# Binder design against a DUF47 family protein from Nitrososphaerota

Target sequence: MKKYIIGATDVKIITLGLSIYREALLETARRFLSGYNVSHELKEAIHREVQALEELLSKMSPDSEFVLTSPDKETRSILMSGCRVFSEVFELVKSRLSEKVEKLDSKEIDYLEKRLKDLLESPVLLEA

Starting binder: SSSIEEAIKEFLKSGSPKNVIPMFKEAVKIAEEEEEEEEEEEEEEEEEEDEDDDSVEEAVKAWAKAALRIVDRAEDAILDMIENPR

Predicted complex (target, then binder):
């Protein structure tokens, strides 16, 4: 049994990424699943993924550390998805708002990029 | 063009919800392009009509606008993280 502490900044990254992922799944379902030839399997998979996202989010607080105890493969996959979604949106922010981003404290941007890189490379989240 | 349509087809055929992320990125690009076109055509004209034969196009357009709104809110949250670290 292993315990891992996810720091507060990492929790913010993950929770924002998971929230965006959840919204993307729900909007996709609203637009495409009710009016298209969509397999029952995909509908079920989307609903299960949203349930898993919501359950995990309910346990996390963006203002505090989060303790992972012996996370299973599904939990690790969802956490990694949160990090990946955050990464994609962060690149969009830098691209869309480059002038505004340039005015921000570069040390805080560097720190955020470091935390994201460490999360994406984390043995805890990558353990298969 | 057809890149977003291909991503949607693959998402709809797959059993993996994670394929929504590539679709999401393409949707934002489409929504940004449409905003540029609306600026050139008078922005207060909006097409709200449903056409039976164009339901896929309408769904993609509406979804792309929703994706852009999601990104806008996420941008605010990310900028707040940078401006108000702990």
């Amino acid at each position: 049994m292993k315990k891992y502490i996810i720091g507060a900044t990492d929790v913010k990254i993950i929770t924002l990424g998971l929230s965006i992922y959840r919204e993307a799944l729900l909007e996709t379902a609203r637009r495409f699943l009710s009016g298209y030839n969509v397999s029952h399997e995909l509908k079920e998979a989307i609903h299960r993924e949203v349930q898993a996202l919501e359950e995990l989010l309910s346990k996390m607080s963006p203002d505090s550390e989060f303790v992972l105890t012996s996370p299973d493969k599904e939990t690790r996959s969802i956490l990694m998805s949160g990090c990946r979604v955050f990464s994609e949106v962060f690149e969009l922010v830098k691209s869309r708002l480059s002038e505004k981003v340039e005015k921000l404290d570069s040390k805080e941007i560097d720190y955020l990029e470091k935390r994201l890189k460490d999360l994406l490379e984390s043995p805890v989240l990558l353990e298969a | 063009s057809s890149s977003i349509e291909e991503a949607i087809k693959e998402f709809l055929k797959s059993g993996s919800p994670k394929n929504v992320i590539p679709m999401f990125k393409e949707a934002v690009k489409i929504a940004e392009e449409e905003e540029e076109e609306e600026e050139e055509e008078e922005e207060e004209e909006e097409e709200e009509e449903d056409e039976d034969d164009d339901s896929v196009e309408e769904a993609v357009k509406a979804w792309a606008k929703a994706a852009l709104r999601i990104v806008d809110r996420a941008e605010d949250a990310i900028l707040d993280m940078i401006e108000n670290p702990r």

All structures and binding changes described here were predicted by computation, not observed in experiments.

## Around target Arg96

The binder bearing Leu68 to Glu was predicted to stick about as well as the starting design, which remained the current lead. On the binder's helix 3, Leu68 had only grazed target Arg96, whereas glutamate formed a salt bridge. Binder Glu32, Asp72 and Glu75 already paired with that arginine, so another acid may have added little.

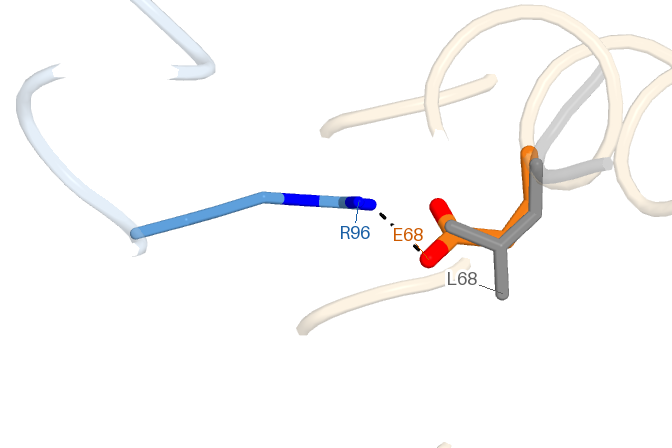
Leu68 to Glu beside target Arg96, with the old side chain gray, the new one orange and the target blue. Here and below, any dashes link polar atoms that lie close in one sampled model; the discussion ignores those that don't recur across predictions.

A design with Glu32 to Arg and Ala74 to Pro came out as a far weaker binder in the prediction and was dropped. Glu32 had paired with target Arg96, and Ala74 had rested on target Ile20. No reliable pose emerged. Charge repulsion or proline's disruption of helix 3 could each be responsible.

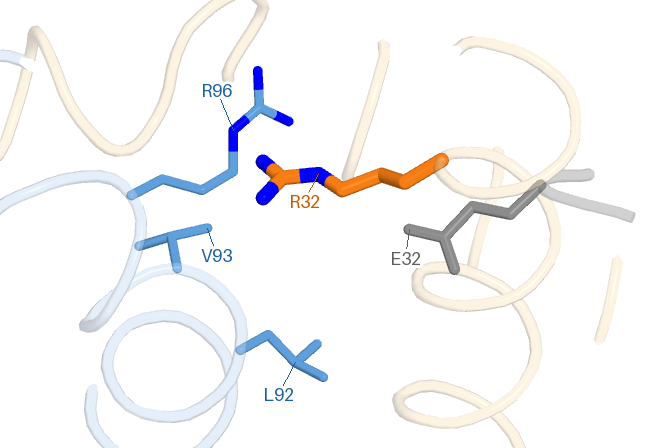
Glu32 to Arg with target Leu92, Val93 and Arg96.

## The end of helix 3 and the binder's tail

Arg86 to Phe left predicted binding about equal, and the current lead stood. The terminal arginine had brushed target Lys12, while the ring lay against target Ala8, perhaps too peripheral a contact to matter.

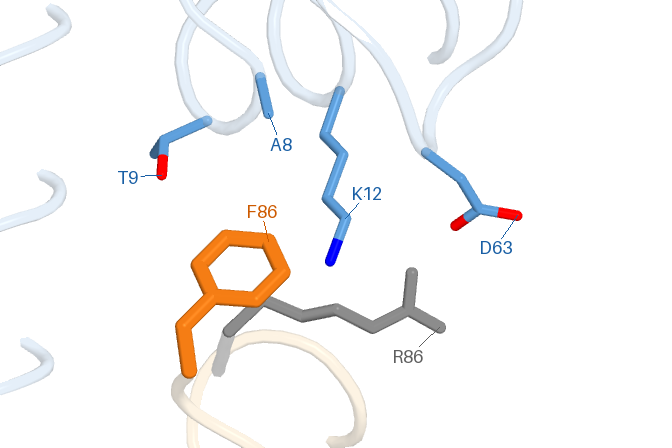
Arg86 to Phe near target Ala8, Thr9 and Lys12.

With Glu75 to Ala and Leu79 to Met, modelled engagement remained steady, and neither was kept. Alanine gave up the salt bridge to target Arg96 and most packing on Val93 and Leu97. Methionine retained target Lys100 and added Leu104, possibly compensating.

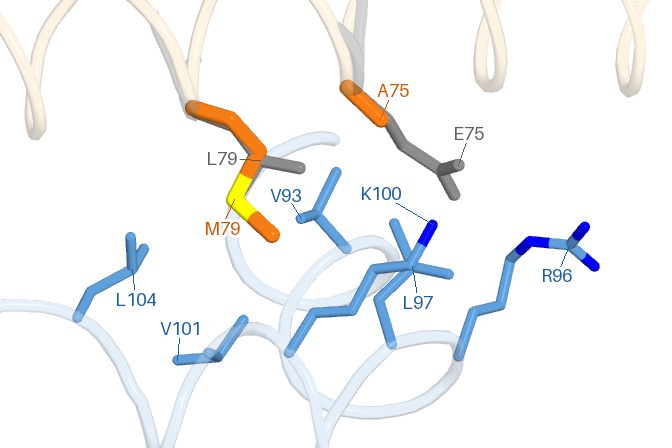
Glu75 to Ala and Leu79 to Met among target Val93, Arg96, Leu97, Lys100 and Leu104.

The binder bearing Met81 to Ile and Pro85 to Arg was expected to hold about as well as the current lead, which stayed. Isoleucine kept target Lys12 but lost Phe86. Arginine turned proline's packing on target Glu108 into a salt bridge and reached Tyr111. Gains and losses may have cancelled.

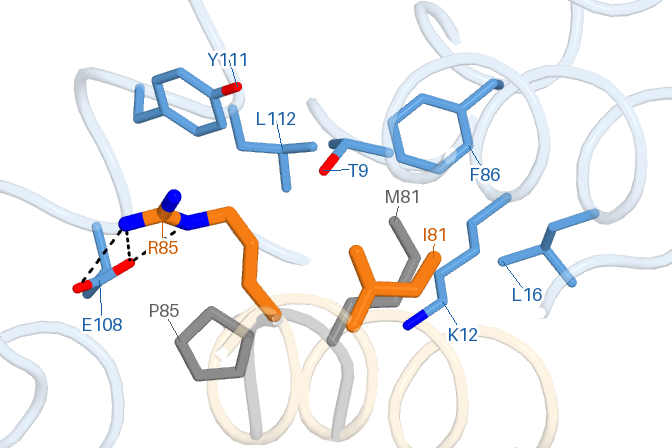
Met81 to Ile and Pro85 to Arg with target Lys12, Phe86, Glu108 and Tyr111.

## The faces of helices 3 and 2

The design with Ala74 to Phe and Glu83 to Arg was the stronger predicted binder and became the current lead. Ala74 had touched only target Ile20, but the ring spread across Leu16, Ser19, Ile20 and Glu23. Position 83 traded packing on target Leu104 for a glancing contact with Glu102. Covering more of the target helix plausibly helped, although the pair was not separated.

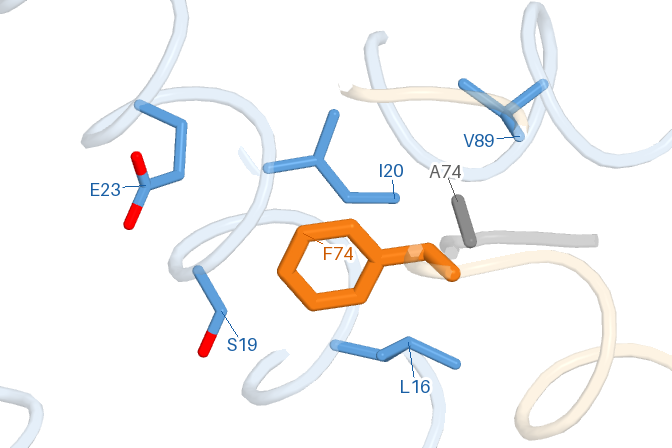
Ala74 to Phe against target Leu16, Ser19, Ile20 and Glu23.

Ala62 to Glu with Phe74 to Leu left a weaker binder in the model and was discarded. Position 62 still packed on target Arg31, without forming a salt bridge. Leucine kept target Leu16 and Ile20 but exchanged Ser19 and Glu23 for Phe86, Val89 and Val93. Binder Lys18 also lost its hydrogen bond to target Ser77.

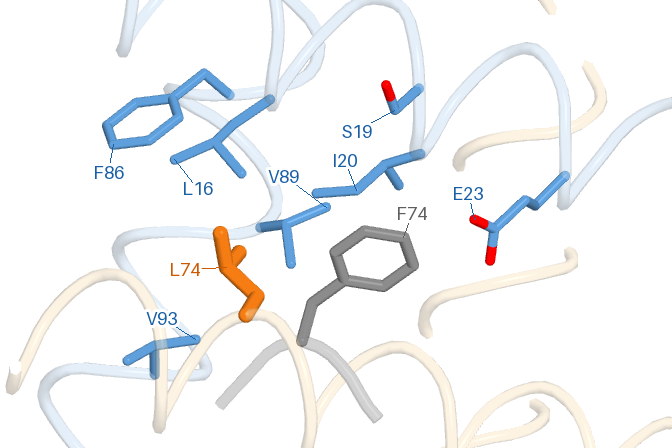
Phe74 to Leu among target Leu16, Ser19, Ile20, Glu23, Phe86, Val89 and Val93.

With Lys18 to His and Phe24 to Leu, both on helix 2, predicted engagement faded, so the current lead stayed. Histidine made a backbone hydrogen bond to target Tyr21 but lost lysine's salt bridge to Glu49 and hydrogen bond to Ser77. Leucine only skimmed target Ile20 and Ala24, where the ring had packed. Either shortened reach could explain the decline.

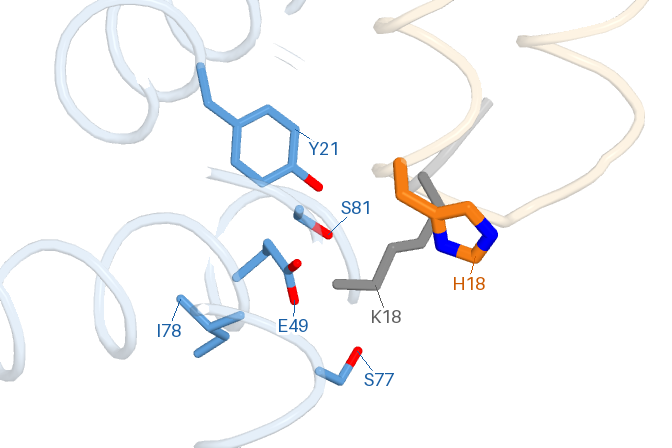
Lys18 to His near target Tyr21, Glu49, Ser77 and Ser81.

The binder bearing Val28 to Leu and Asp54 to Trp was computed to stick about as well as the current lead and was not adopted. Both valine and leucine packed on target Leu92. In the loop, aspartate had grazed target Tyr36, and tryptophan found no lasting partner, so the added bulk apparently bought little.

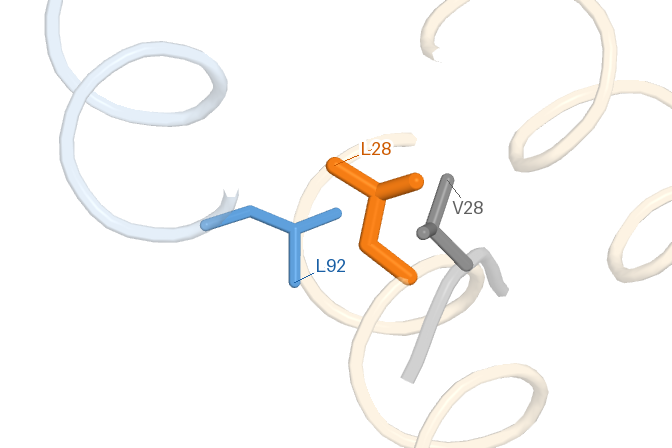
Val28 to Leu beside target Leu92.

A design with Glu47 to Ala and Phe74 to Leu was the weaker predicted binder and was set aside. Loop position 47 had no consistent target contact in either form. Leucine again left target Ser19 and Glu23 for Phe86, Val89 and Val93. The repeat suggested that the flat ring suited this site better than a branched chain, despite leucine's additional hydrophobic neighbours.

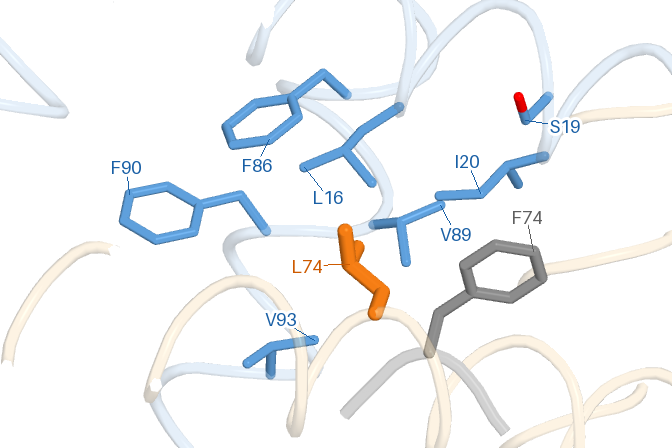
Phe74 to Leu with target Leu16, Ile20, Phe86, Val89 and Val93.

## Helix 1 and the loops

Ile8 to Val with Asp50 to Ile gave a stronger binder in the prediction, and this became the current lead. Valine packed on target Phe32 as isoleucine had, while loop position 50 made no sustained contact before or after. The contacts did not explain the gain.

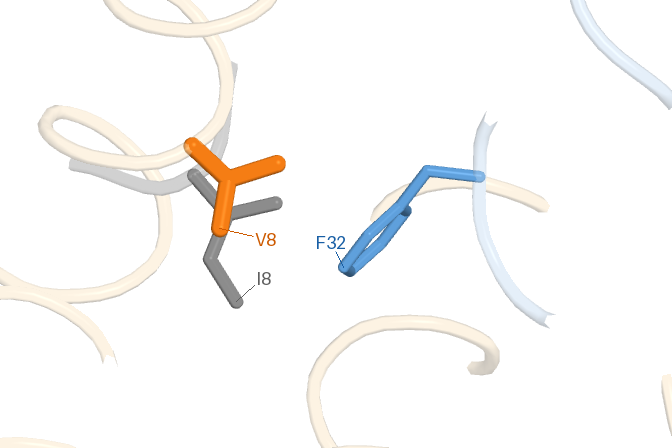
Ile8 to Val beside target Phe32.

With Gly15 to Trp and Val71 to Gln, modelled engagement fell sharply, and both were rejected. The binder adopted a different pose. Gly15 had lain lightly against target Leu42, but tryptophan landed on Phe86, Phe90 and Val93. Glutamine lost valine's packing on target Val89 and barely reached Leu92. A bulky loop residue or a polar group at a hydrophobic contact may have unsettled the original arrangement.

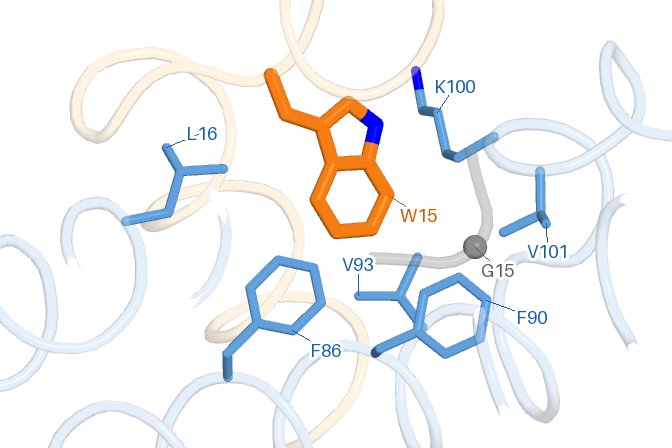
Gly15 to Trp near target Phe86, Phe90 and Val93, with the earlier binder superimposed.

## Along helices 2 and 3

The binder bearing Val20 to Leu and Ala77 to Gly was predicted to stick worse than the current lead, which stood. Leucine kept target Ala24 and Leu25 but lost Thr28. Glycine nearly lost alanine's contact with target Leu16, and its flexibility may also have loosened helix 3.

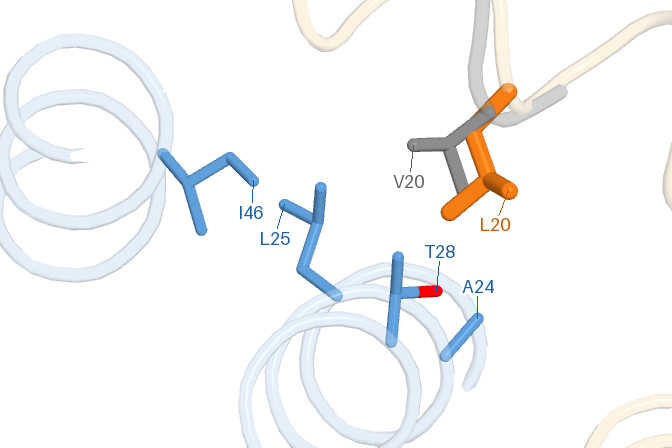
Val20 to Leu with target Ala24, Leu25 and Thr28.

The design with Ala62 to Gln and Phe74 to Ala was the weaker binder by prediction and was not kept. Glutamine packed on target Arg31 as alanine had. Removing the ring left only target Ile20 in contact, giving up Leu16, Ser19 and Glu23, which again pointed to the value of Phe74.

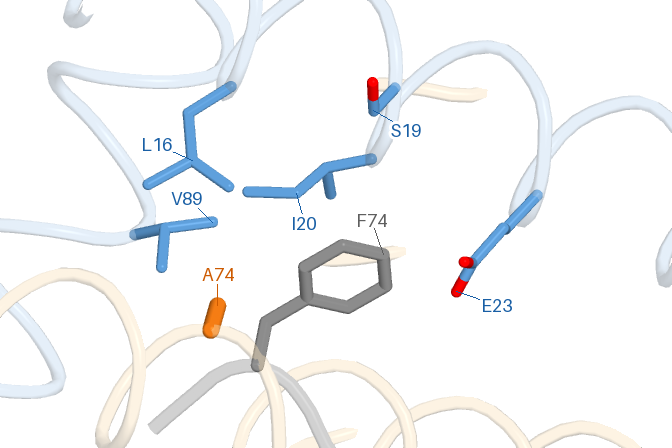
Phe74 to Ala opposite target Leu16, Ser19, Ile20 and Glu23.

Pro17 to Asn with Leu68 to Asn left a far weaker predicted binder, and both were discarded. Asn17 kept target Ile46 and hydrogen-bonded to Glu49 but lost proline's packing on Ala45. Asn68 hydrogen-bonded to target Arg96, which leucine had only grazed. Salt bridges from binder Lys25 to target Glu88 and binder Glu75 to target Lys100 disappeared. Since position 68 had tolerated glutamate, losing the rigid proline at the start of helix 2 seemed the likelier cause.

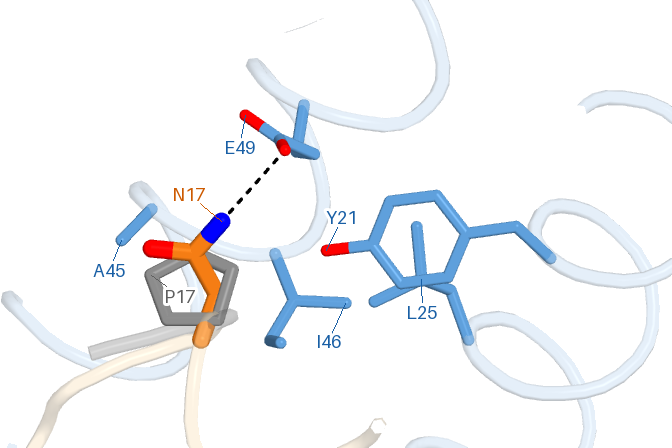
Pro17 to Asn near target Ala45, Ile46 and Glu49.

With Lys25 to Ile alone, predicted engagement intensified, and the design became the current lead. Isoleucine gave up the salt bridge to target Glu88 but still packed against that residue, and binder Lys29 gained contact with target Leu92. A compact nonpolar side chain may fit this spot better than a flexible, charged one.

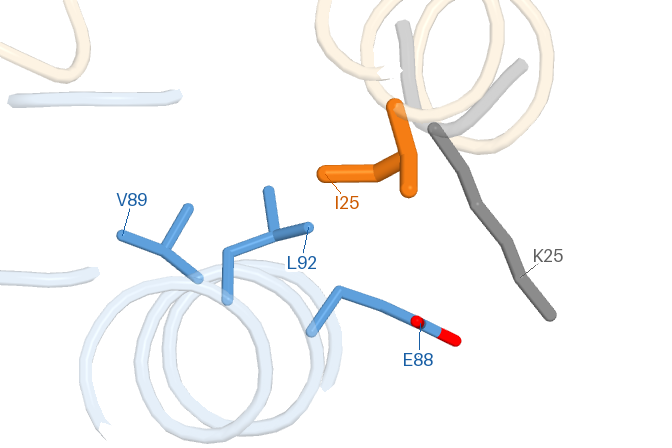
Lys25 to Ile with target Glu88, Val89 and Leu92.

## The whole interface

That design was the best overall, with far better predicted binding than the start. It carried Ile8 to Val, Lys25 to Ile, Asp50 to Ile, Ala74 to Phe and Glu83 to Arg.

Final binder: SSSIEEAVKEFLKSGSPKNVIPMFIEAVKIAEEEEEEEEEEEEEEEEEEIEDDDSVEEAVKAWAKAALRIVDRFEDAILDMIRNPR

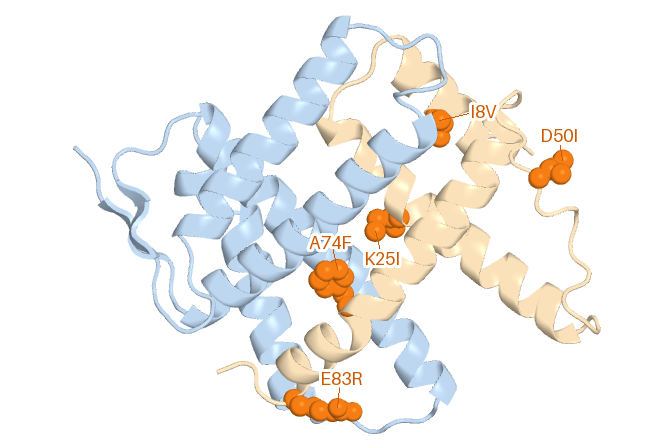
The final complex, with the target pale blue, the binder pale orange and side chains that differ from the start as orange spheres.

The predictions favored broad nonpolar packing, especially an aromatic ring at binder position 74 over target Leu16, Ser19, Ile20 and Glu23, and isoleucine at 25 against target Glu88. Binder Val8, Leu12, Val60 and Trp63 surrounded target Phe32, while binder Ile78, Met81 and Ile82 covered the patch around target Phe86 and Phe90, though most of these were never varied.

Mostly paired replacements suggested keeping the binder's rigid Pro17, long, positive Lys18 facing target Glu49, acidic Glu32 facing target Arg96, aromatic Phe24 and small hydrophobic Val20, Val71 and Ala77. The predictions argued against leucine or alanine at 74 and, less certainly, against bulk at 15 or proline or glycine within helix 3. Additional salt bridges or hydrogen bonds did not by themselves signal better predicted binding.